# Editing a minibinder against a PadR-family regulator

A tryptophan, with its broad double ring and hydrogen-bonding nitrogen, sits on a β-strand of our target, a transcriptional regulator of the PadR family. The binder is a helical protein of 74 residues.

Target sequence: MADDLLQGTLDLLVLKVLALGPLHGYGIAQRIRQVSKEVLQVQQGSLYPALHRLEKRGWLTASWEESETGRPAKFYKLSAKGRKQLAEEEKTWARMSAAIALILQSAE

Starting binder: SSSERREFEESIREAVRFVAARIRRREKRGLPLTDEAIEDLESILRVVAAQHPQFSAEEIKRIMRQAILEALAQ

Predicted starting complex, target first:
């Protein structure tokens, strides 16, 4: 059974990995898989529309640059707006995950 | 919509501008378009198609060709 990411969760993960520095789309997908120890699978069909959406909101900026392989790649960077949004999303996630944990602990 | 098309076309032009300097240097030296340049353009096509699934690969290629010719014509 494949694990699907909700749109809001994917957006948060993208913002988070870009807080460490610019990455191209393949690099973002790899970082999510690597940090999650392969638990989270990021599909190309979900990732690139998410990157485009976040760029339109002004939370990412993008430019074409040469990648480590010498090929053109579109690199994404967290904007100042994006940094503020990441902080808000992390607070929301912390509250939601704590609430869920309380419910799971209370359920027999 | 007309704003989606403008974003789409500008996305392609930005990508082509990045590659255009490499193509222009090879042209000034009389060197042909190489497999590396073709692979670079295919990489652009793949990324743009993934970001704009509502537009066909043929539309992307047509706009890329136009942008390349404009960039090289000066």

All structures and outcomes here are computed, and none reflects a measured affinity. Each variant is built on the best design so far, the baseline, and compared with it. Edited residues always belong to the binder. The starting design has no reliably predicted position on the target.

## Asp40Val

Problem: Is Asp40Val worth making?

Solution: Probably not; binding is predicted to fall. The edit trades a negative charge on helix 2 for a branched hydrocarbon. Neither design docks reliably, so contacts cannot explain the decline. Asp40 stays.

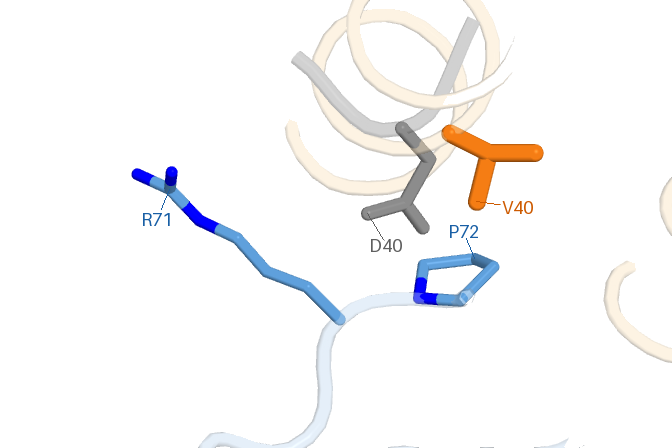
Asp40Val near the target's Arg71 and Pro72, with the old side chain gray, the new one orange and target residues blue. The close-ups each come from a single predicted structure, whose polar contacts are dashed; the description keeps to bonds found in a majority of the models.

## Ala15Phe

Problem: Is the Ala15Phe variant a stronger binder than the baseline?

Solution: No, it is predicted to be weaker. A large ring replaces a methyl group on helix 1, and the binder's placement remains too uncertain to say why that hurts. Ala15 stays.

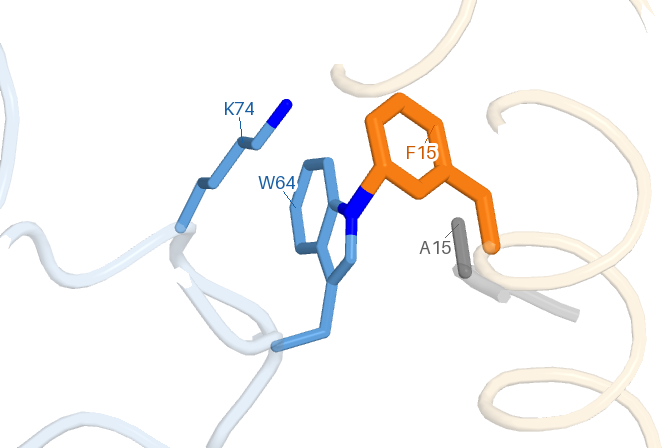
Ala15Phe with the target's Trp64 and Lys74.

## Asp40Asn

Problem: Should we expect Asp40Asn to boost binding?

Solution: No, expect a decline. Asparagine keeps the shape of aspartate but loses its charge. There are still no dependable contacts to read, though two neutral replacements faring worse suggests that the charge matters. The baseline stands.

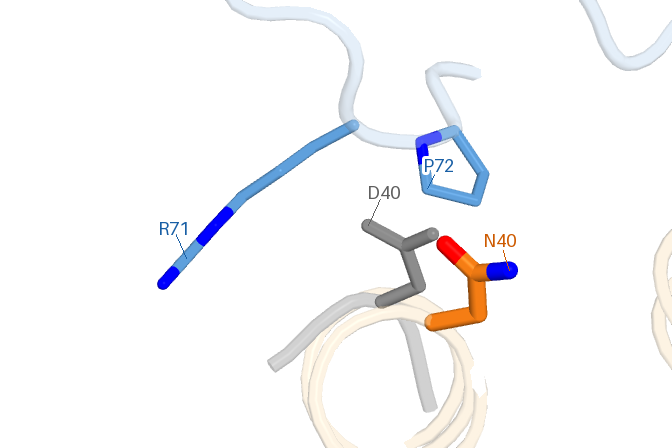
Asp40Asn with the target's Arg71 and Pro72.

## Glu7Tyr/Arg22His

Problem: Where does Glu7Tyr/Arg22His belong: stronger binder, weaker binder or no change?

Solution: Weaker binder, by prediction. Two charged side chains on helix 1 give way to rings. With docking unresolved and the edits made together, neither can be singled out, and both are dropped.

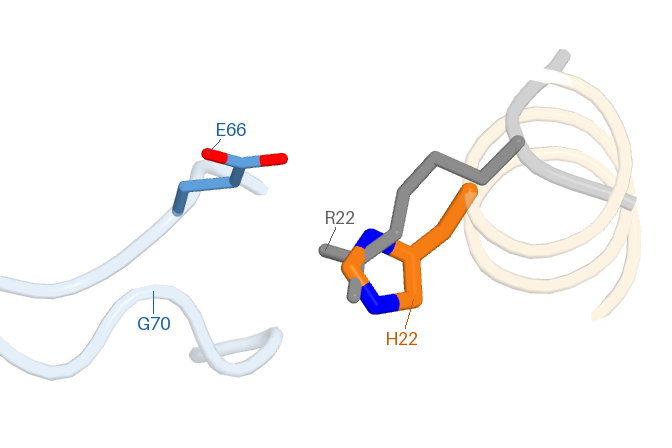
Arg22His with the target's Glu66 and Gly70.

## Phe18Leu

Problem: Should Phe18Leu be avoided?

Solution: No, it greatly boosts predicted binding. The binder now takes a well-defined position, with Leu18 on helix 1 resting against the target's Trp64, Glu65 and Pro72. Leucine is hydrophobic like phenylalanine but smaller and more flexible, so it plausibly fits where the rigid ring cannot. This variant becomes the baseline.

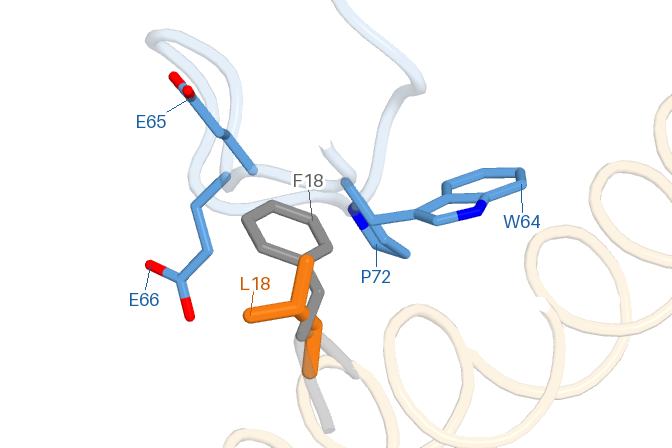
Phe18Leu with the target's Trp64, Glu65, Glu66 and Pro72, the old binder laid onto the new pose.

## Glu39Gln/Ile44Phe

Problem: Is Glu39Gln/Ile44Phe worth making?

Solution: Probably not; binding is predicted to fall sharply. On the baseline's helix 2, Glu39 forms a salt bridge with the target's Arg71, and Ile44 lies against the target's Trp64. The variant no longer docks reliably. Lost charge, crowding by the new ring or both could be responsible. Neither edit is kept.

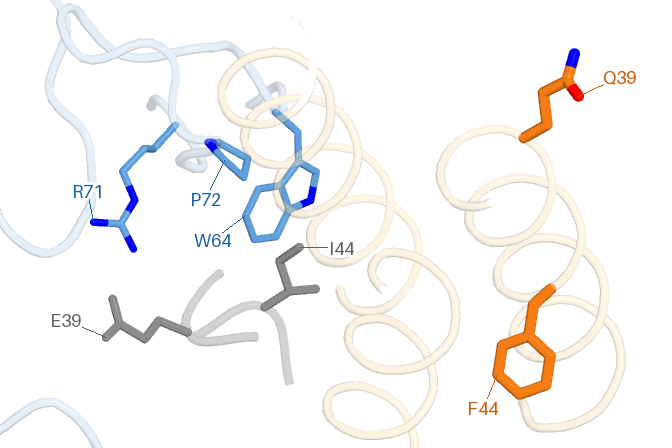
Ile44Phe and Glu39Gln with the target's Trp64, Arg71 and Pro72, the variant laid onto the earlier design's pose.

## Arg22Lys/Ile68Tyr

Problem: Is the Arg22Lys/Ile68Tyr variant a stronger binder than the baseline?

Solution: Yes, it is predicted to be stronger. Lys22 keeps the arginine's hydrogen bond to the backbone of the target's Gly70, although its charge sits near the target's equally positive Arg71. Position 68, on helix 3, makes no lasting target contact in either design. The binder's Ile44 gains contact with the target's Pro72, while the backbone of its Glu36 loses a hydrogen bond to Arg71. These mixed changes do not clearly explain the gain. Both edits join the baseline.

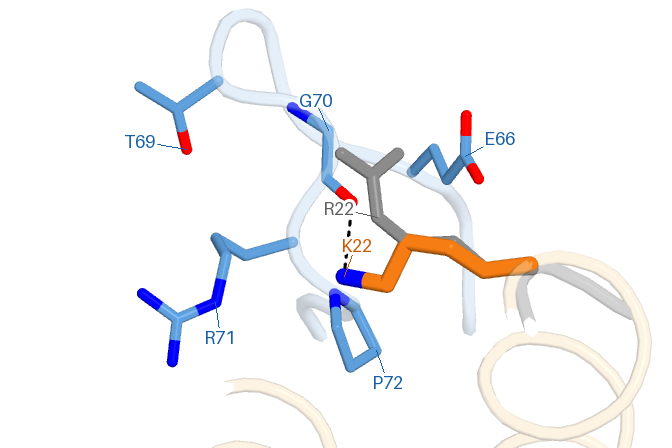
Arg22Lys with the target's Glu66, Thr69, Gly70, Arg71 and Pro72.

## Gln51Ala

Problem: Should we expect Gln51Ala to boost binding?

Solution: No, expect a decline. Gln51, on helix 2, lies against the target's Tyr48 and His52 and hydrogen-bonds to its Lys74, Tyr76 and Tyr48 backbone. Of these contacts, alanine keeps only the packing against Tyr48. The binder's Glu4 gains a salt bridge to the target's Lys56, and the His52 residues of the two chains meet, but this apparently does not repay the loss of the amide. Gln51 stays.

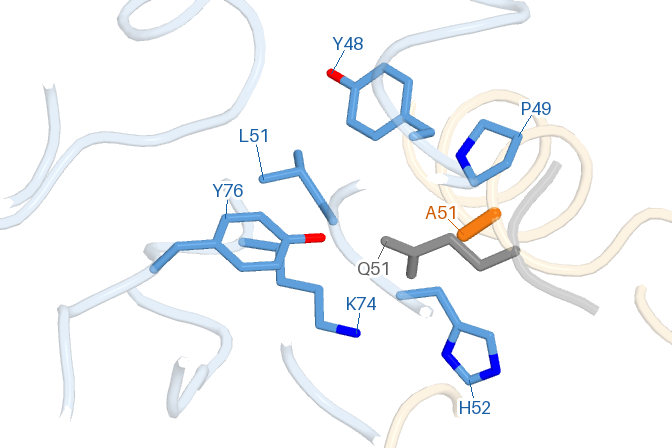
Gln51Ala with the target's Tyr48, Pro49, Leu51, His52, Lys74 and Tyr76.

## Ala50Gly

Problem: Where does Ala50Gly belong: stronger binder, weaker binder or no change?

Solution: Weaker binder, by prediction. Either residue only grazes the target's Tyr48 and Pro49. The two His52 residues again meet, but the binder's Gln51 loses its hydrogen bond to the Tyr48 backbone. Glycine favors helices less than alanine does and may loosen this part of helix 2. Ala50 stays.

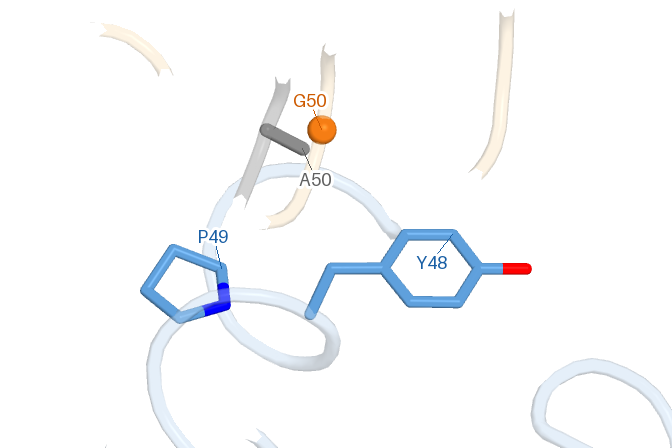
Ala50Gly with the target's Tyr48 and Pro49.

## Ser11Phe

Problem: Should Ser11Phe be avoided?

Solution: Yes, predicted binding drops steeply. Ser11, on helix 1, hydrogen-bonds to the target's Trp64 through both backbone and side chain. With phenylalanine, the binder loses its defined position. The ring cannot replace the hydroxyl's bond and is probably too large for the space. The edit is dropped.

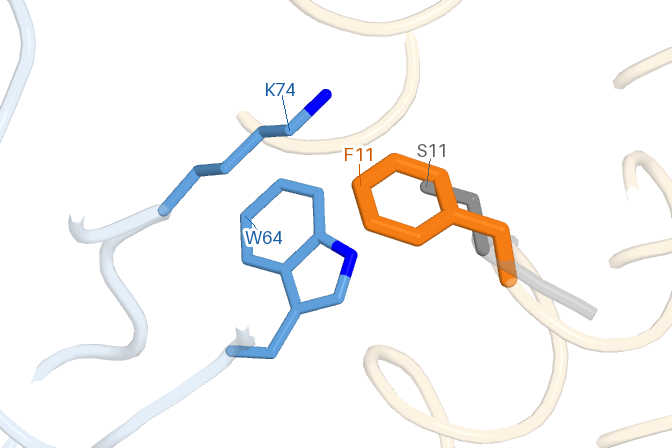
Ser11Phe with the target's Trp64 and Lys74.

## Ser11Thr/Ala15Gly/Glu39Asp/Val47Tyr

Problem: Is Ser11Thr/Ala15Gly/Glu39Asp/Val47Tyr worth making?

Solution: Probably not; a large loss of binding is predicted. In the baseline, Ser11, Ala15 and Val47 all meet the target's Trp64, Val47 also meets its Tyr48, and Glu39 pairs with its Arg71. The variant has no dependable placement. Threonine adds a branch, glycine removes a methyl, aspartate shortens the acid's reach and tyrosine adds bulk. Any of these could contribute, and none is kept.

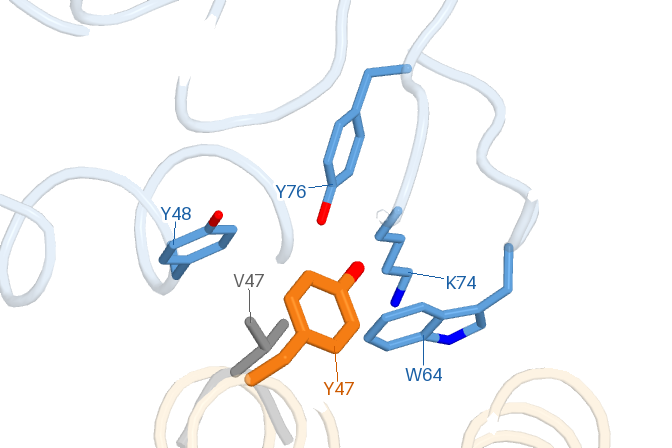
Val47Tyr with the target's Tyr48, Trp64, Lys74 and Tyr76, the variant laid onto the earlier design's pose.

## Ser11Asp/Glu14Ser/Leu18Val/Val47Ile

Problem: Is the Ser11Asp/Glu14Ser/Leu18Val/Val47Ile variant a stronger binder than the baseline?

Solution: Yes, stronger binding is predicted. Asp11 preserves the hydrogen bonds to the target's Trp64 and adds a salt bridge to its Lys74. Ser14 only brushes Trp64, giving up the glutamate's packing and its bond to that residue's backbone. Val18 keeps the leucine's partners and adds the target's Glu66, while the binder's Val19 now reaches the target's Pro72. Ile47, like the valine before it, rests against the target's Tyr48 and Trp64.

The new charge pair and a closer fit of helix 1 are plausible reasons, but no edit is tested alone. All four enter the baseline.

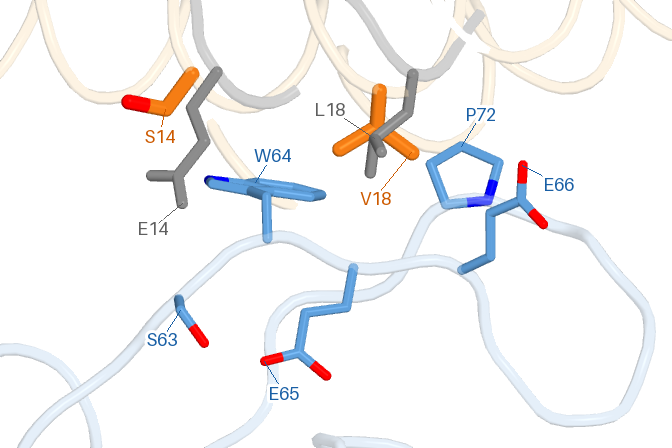
Leu18Val and Glu14Ser with the target's Ser63, Trp64, Glu65, Glu66 and Pro72.

## Asp11His/Ala15Glu/Lys22Pro/Arg46Gln

Problem: Should we expect Asp11His/Ala15Glu/Lys22Pro/Arg46Gln to boost binding?

Solution: No, expect a steep decline. Reliable docking disappears. Histidine removes the acid that pairs with the target's Lys74, and glutamate puts a larger, charged group where Ala15 meets the target's Trp64. Proline removes the amine that bonds to the target's Gly70 and may kink helix 1. Arg46, on helix 2, has no persistent target contact to lose. The causes cannot be separated, and the baseline stands.

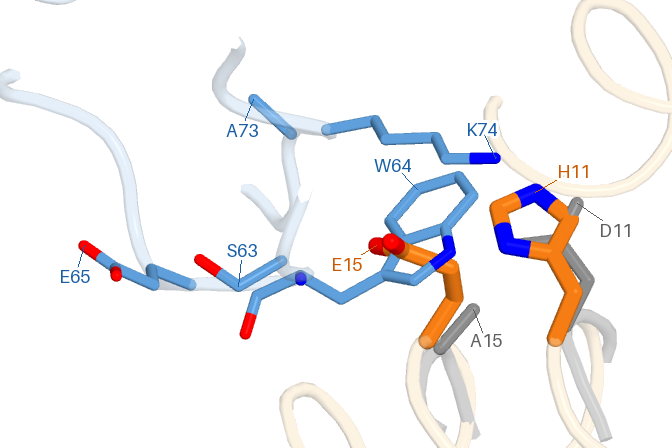
Ala15Glu and Asp11His with the target's Ser63, Trp64, Glu65, Ala73 and Lys74, the variant laid onto the earlier design's pose.

## Ala21Arg/Gln51Ala

Problem: Where does Ala21Arg/Gln51Ala belong: stronger binder, weaker binder or no change?

Solution: No change is predicted. Ala51 again loses the glutamine's hydrogen bonds and only skims the target's Tyr48, Pro49 and His52. On helix 1, Arg21 lightly touches the target's Trp64, which Ala21 does not steadily reach. The binder's Ser14 settles against Trp64, while its Val19 leaves the target's Pro72.

Gln51Ala alone is unfavorable on the earlier baseline, so either Arg21 compensates or the updated interface depends less on Gln51. Neither edit is carried forward.

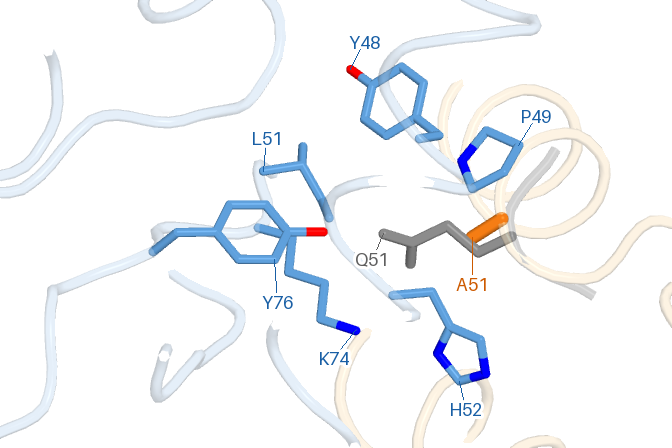
Gln51Ala with the target's Tyr48, Pro49, Leu51, His52, Lys74 and Tyr76.

## Glu7Pro

Problem: Should Glu7Pro be avoided?

Solution: Yes, predicted binding drops. Glu7 forms a salt bridge with the target's Lys56, whereas Pro7 makes no sustained contact. The binder's Gln51 also loses its bond to the target's Tyr48 backbone. The missing charge is a likely cause, and proline may additionally distort helix 1. Glu7 stays.

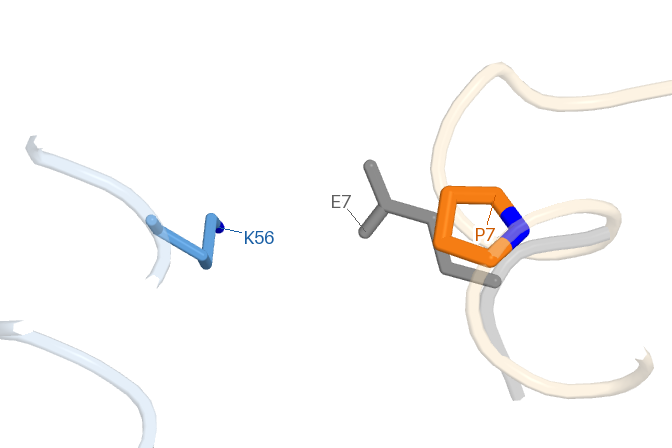
Glu7Pro with the target's Lys56.

## Ser43Val

Problem: Is Ser43Val worth making?

Solution: Probably, yes. A gain in binding is predicted. Ser43, on helix 2, has no regular partner on the target, while valine just reaches the target's Pro72. A small hydrophobic group suits the proline ring, though so light a contact may not be the whole explanation. The variant becomes the baseline.

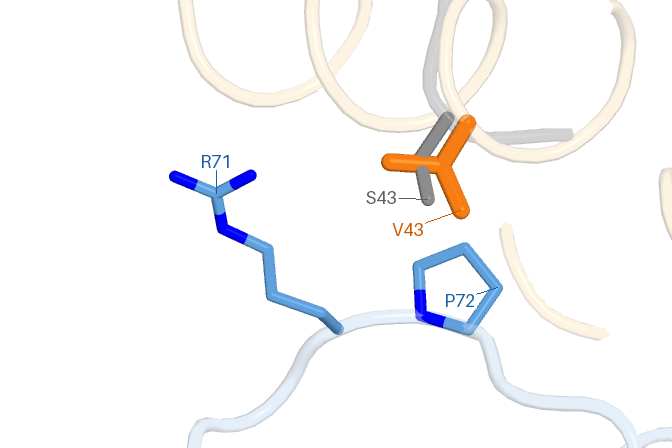
Ser43Val with the target's Arg71 and Pro72.

## Glu36Asp

Problem: Is the Glu36Asp variant a stronger binder than the baseline?

Solution: No, the two are predicted to be about equivalent. Glu36, on helix 2, lies along the target's Arg71 and forms a salt bridge with it. The shorter aspartate makes only glancing contact. The bridge seems dispensable, perhaps because the binder's Glu39 and Asp40 also pair with Arg71. The baseline keeps Glu36.

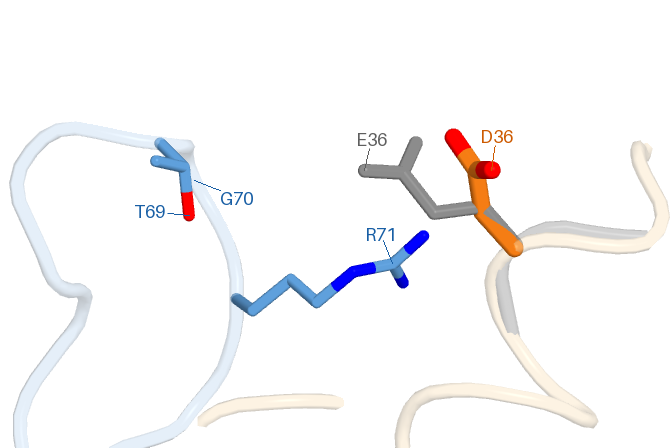
Glu36Asp with the target's Thr69, Gly70 and Arg71.

## Asp40Lys

Problem: Should we expect Asp40Lys to boost binding?

Solution: No, expect a large decline. Asp40 forms a salt bridge with the target's Arg71 and rests against its Pro72. Lysine keeps the Pro72 contact but loses the bridge, bonding instead to the target's Gly70 backbone.

Neighboring contacts shift too. The binder's Lys22 leaves Gly70 and replaces the binder's Arg25 as partner to the target's Glu66. The binder's Val18 loses contact with Pro72, while its Val43 and Val48 gain packing against Pro72 and the target's Trp64, respectively. Valine, asparagine and lysine all fare worse at position 40, which suggests that it needs a negative charge. Asp40 stays.

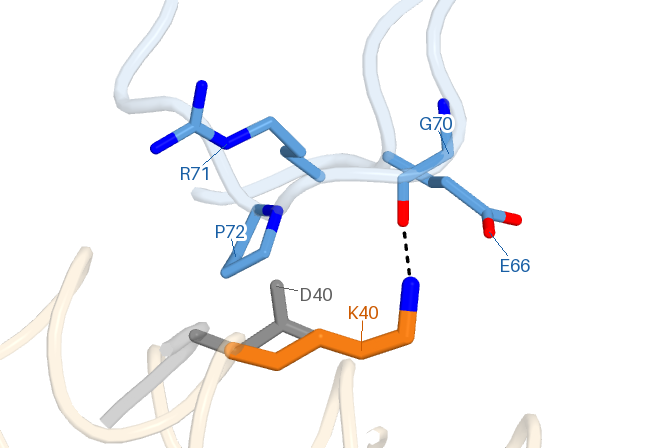
Asp40Lys with the target's Glu66, Gly70, Arg71 and Pro72.

## Ala50Gly/Leu69Ala

Problem: Where does Ala50Gly/Leu69Ala belong: stronger binder, weaker binder or no change?

Solution: Weaker binder, by prediction. Position 50 still only grazes the target's Tyr48 and Pro49, and position 69, on helix 3, has no lasting target contact either way. The binder's Lys22 and Val48 gain packing against the target's Glu66 and Trp64, but its Val19 and Gln51 lose packing against the target's Pro72 and His52. The decline agrees with that of Ala50Gly alone, although shrinking Leu69 might also weaken the binder's fold. Both edits are dropped.

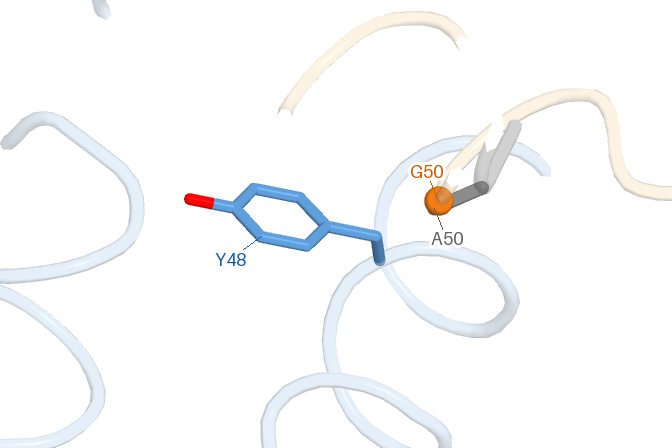
Ala50Gly with the target's Tyr48.

## The final design

The best design overall is the Ser43Val variant, which carries Ser11Asp/Glu14Ser/Phe18Val/Arg22Lys/Ser43Val/Val47Ile/Ile68Tyr. It has a confidently modelled interface and is predicted to bind far better than the start.

Final binder: SSSERREFEEDIRSAVRVVAAKIRRREKRGLPLTDEAIEDLEVILRIVAAQHPQFSAEEIKRIMRQAYLEALAQ

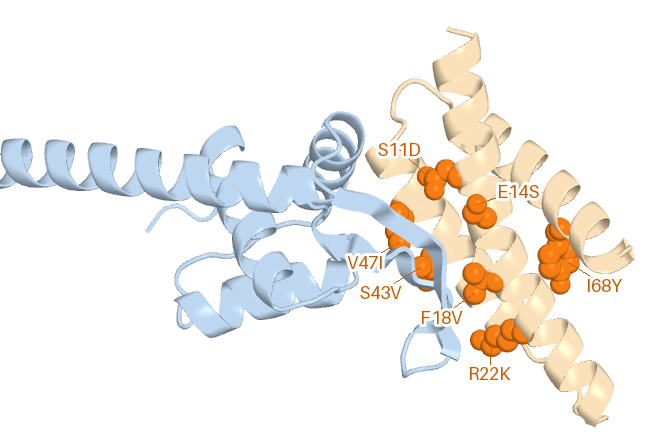
The whole final complex, with the target pale blue, the binder pale orange and side chains that differ from the start as orange spheres.

## What this target wants

The predictions favor compact hydrophobic side chains around the target's Trp64 and Pro72, supplied by the binder's Ala15, Val18, Val19, Val43, Ile44 and Ile47. Leucine or valine works at position 18. Every variant that introduces an aromatic ring at 11, 15, 44 or 47 fares worse, though only at 11 and 15 is such an edit tested alone.

Around this patch, the predictions favor acids facing the target's positive residues: Glu7 for Lys56, Asp11 for Lys74 and Trp64, and Asp40 for Arg71. The binder's Glu39 and Glu36 also serve Arg71, with position 36 tolerating a shorter acid. The binder's Lys22 bonds to the target's Gly70, and its Arg25 pairs with the target's Glu66. The amide of the binder's Gln51 links the target's Tyr48, Lys74 and Tyr76, although its value depends on context.

The predictions argue against bulk beside the target's Trp64, against a neutral or positive residue at binder position 40, and against proline or glycine in the helices that form the interface.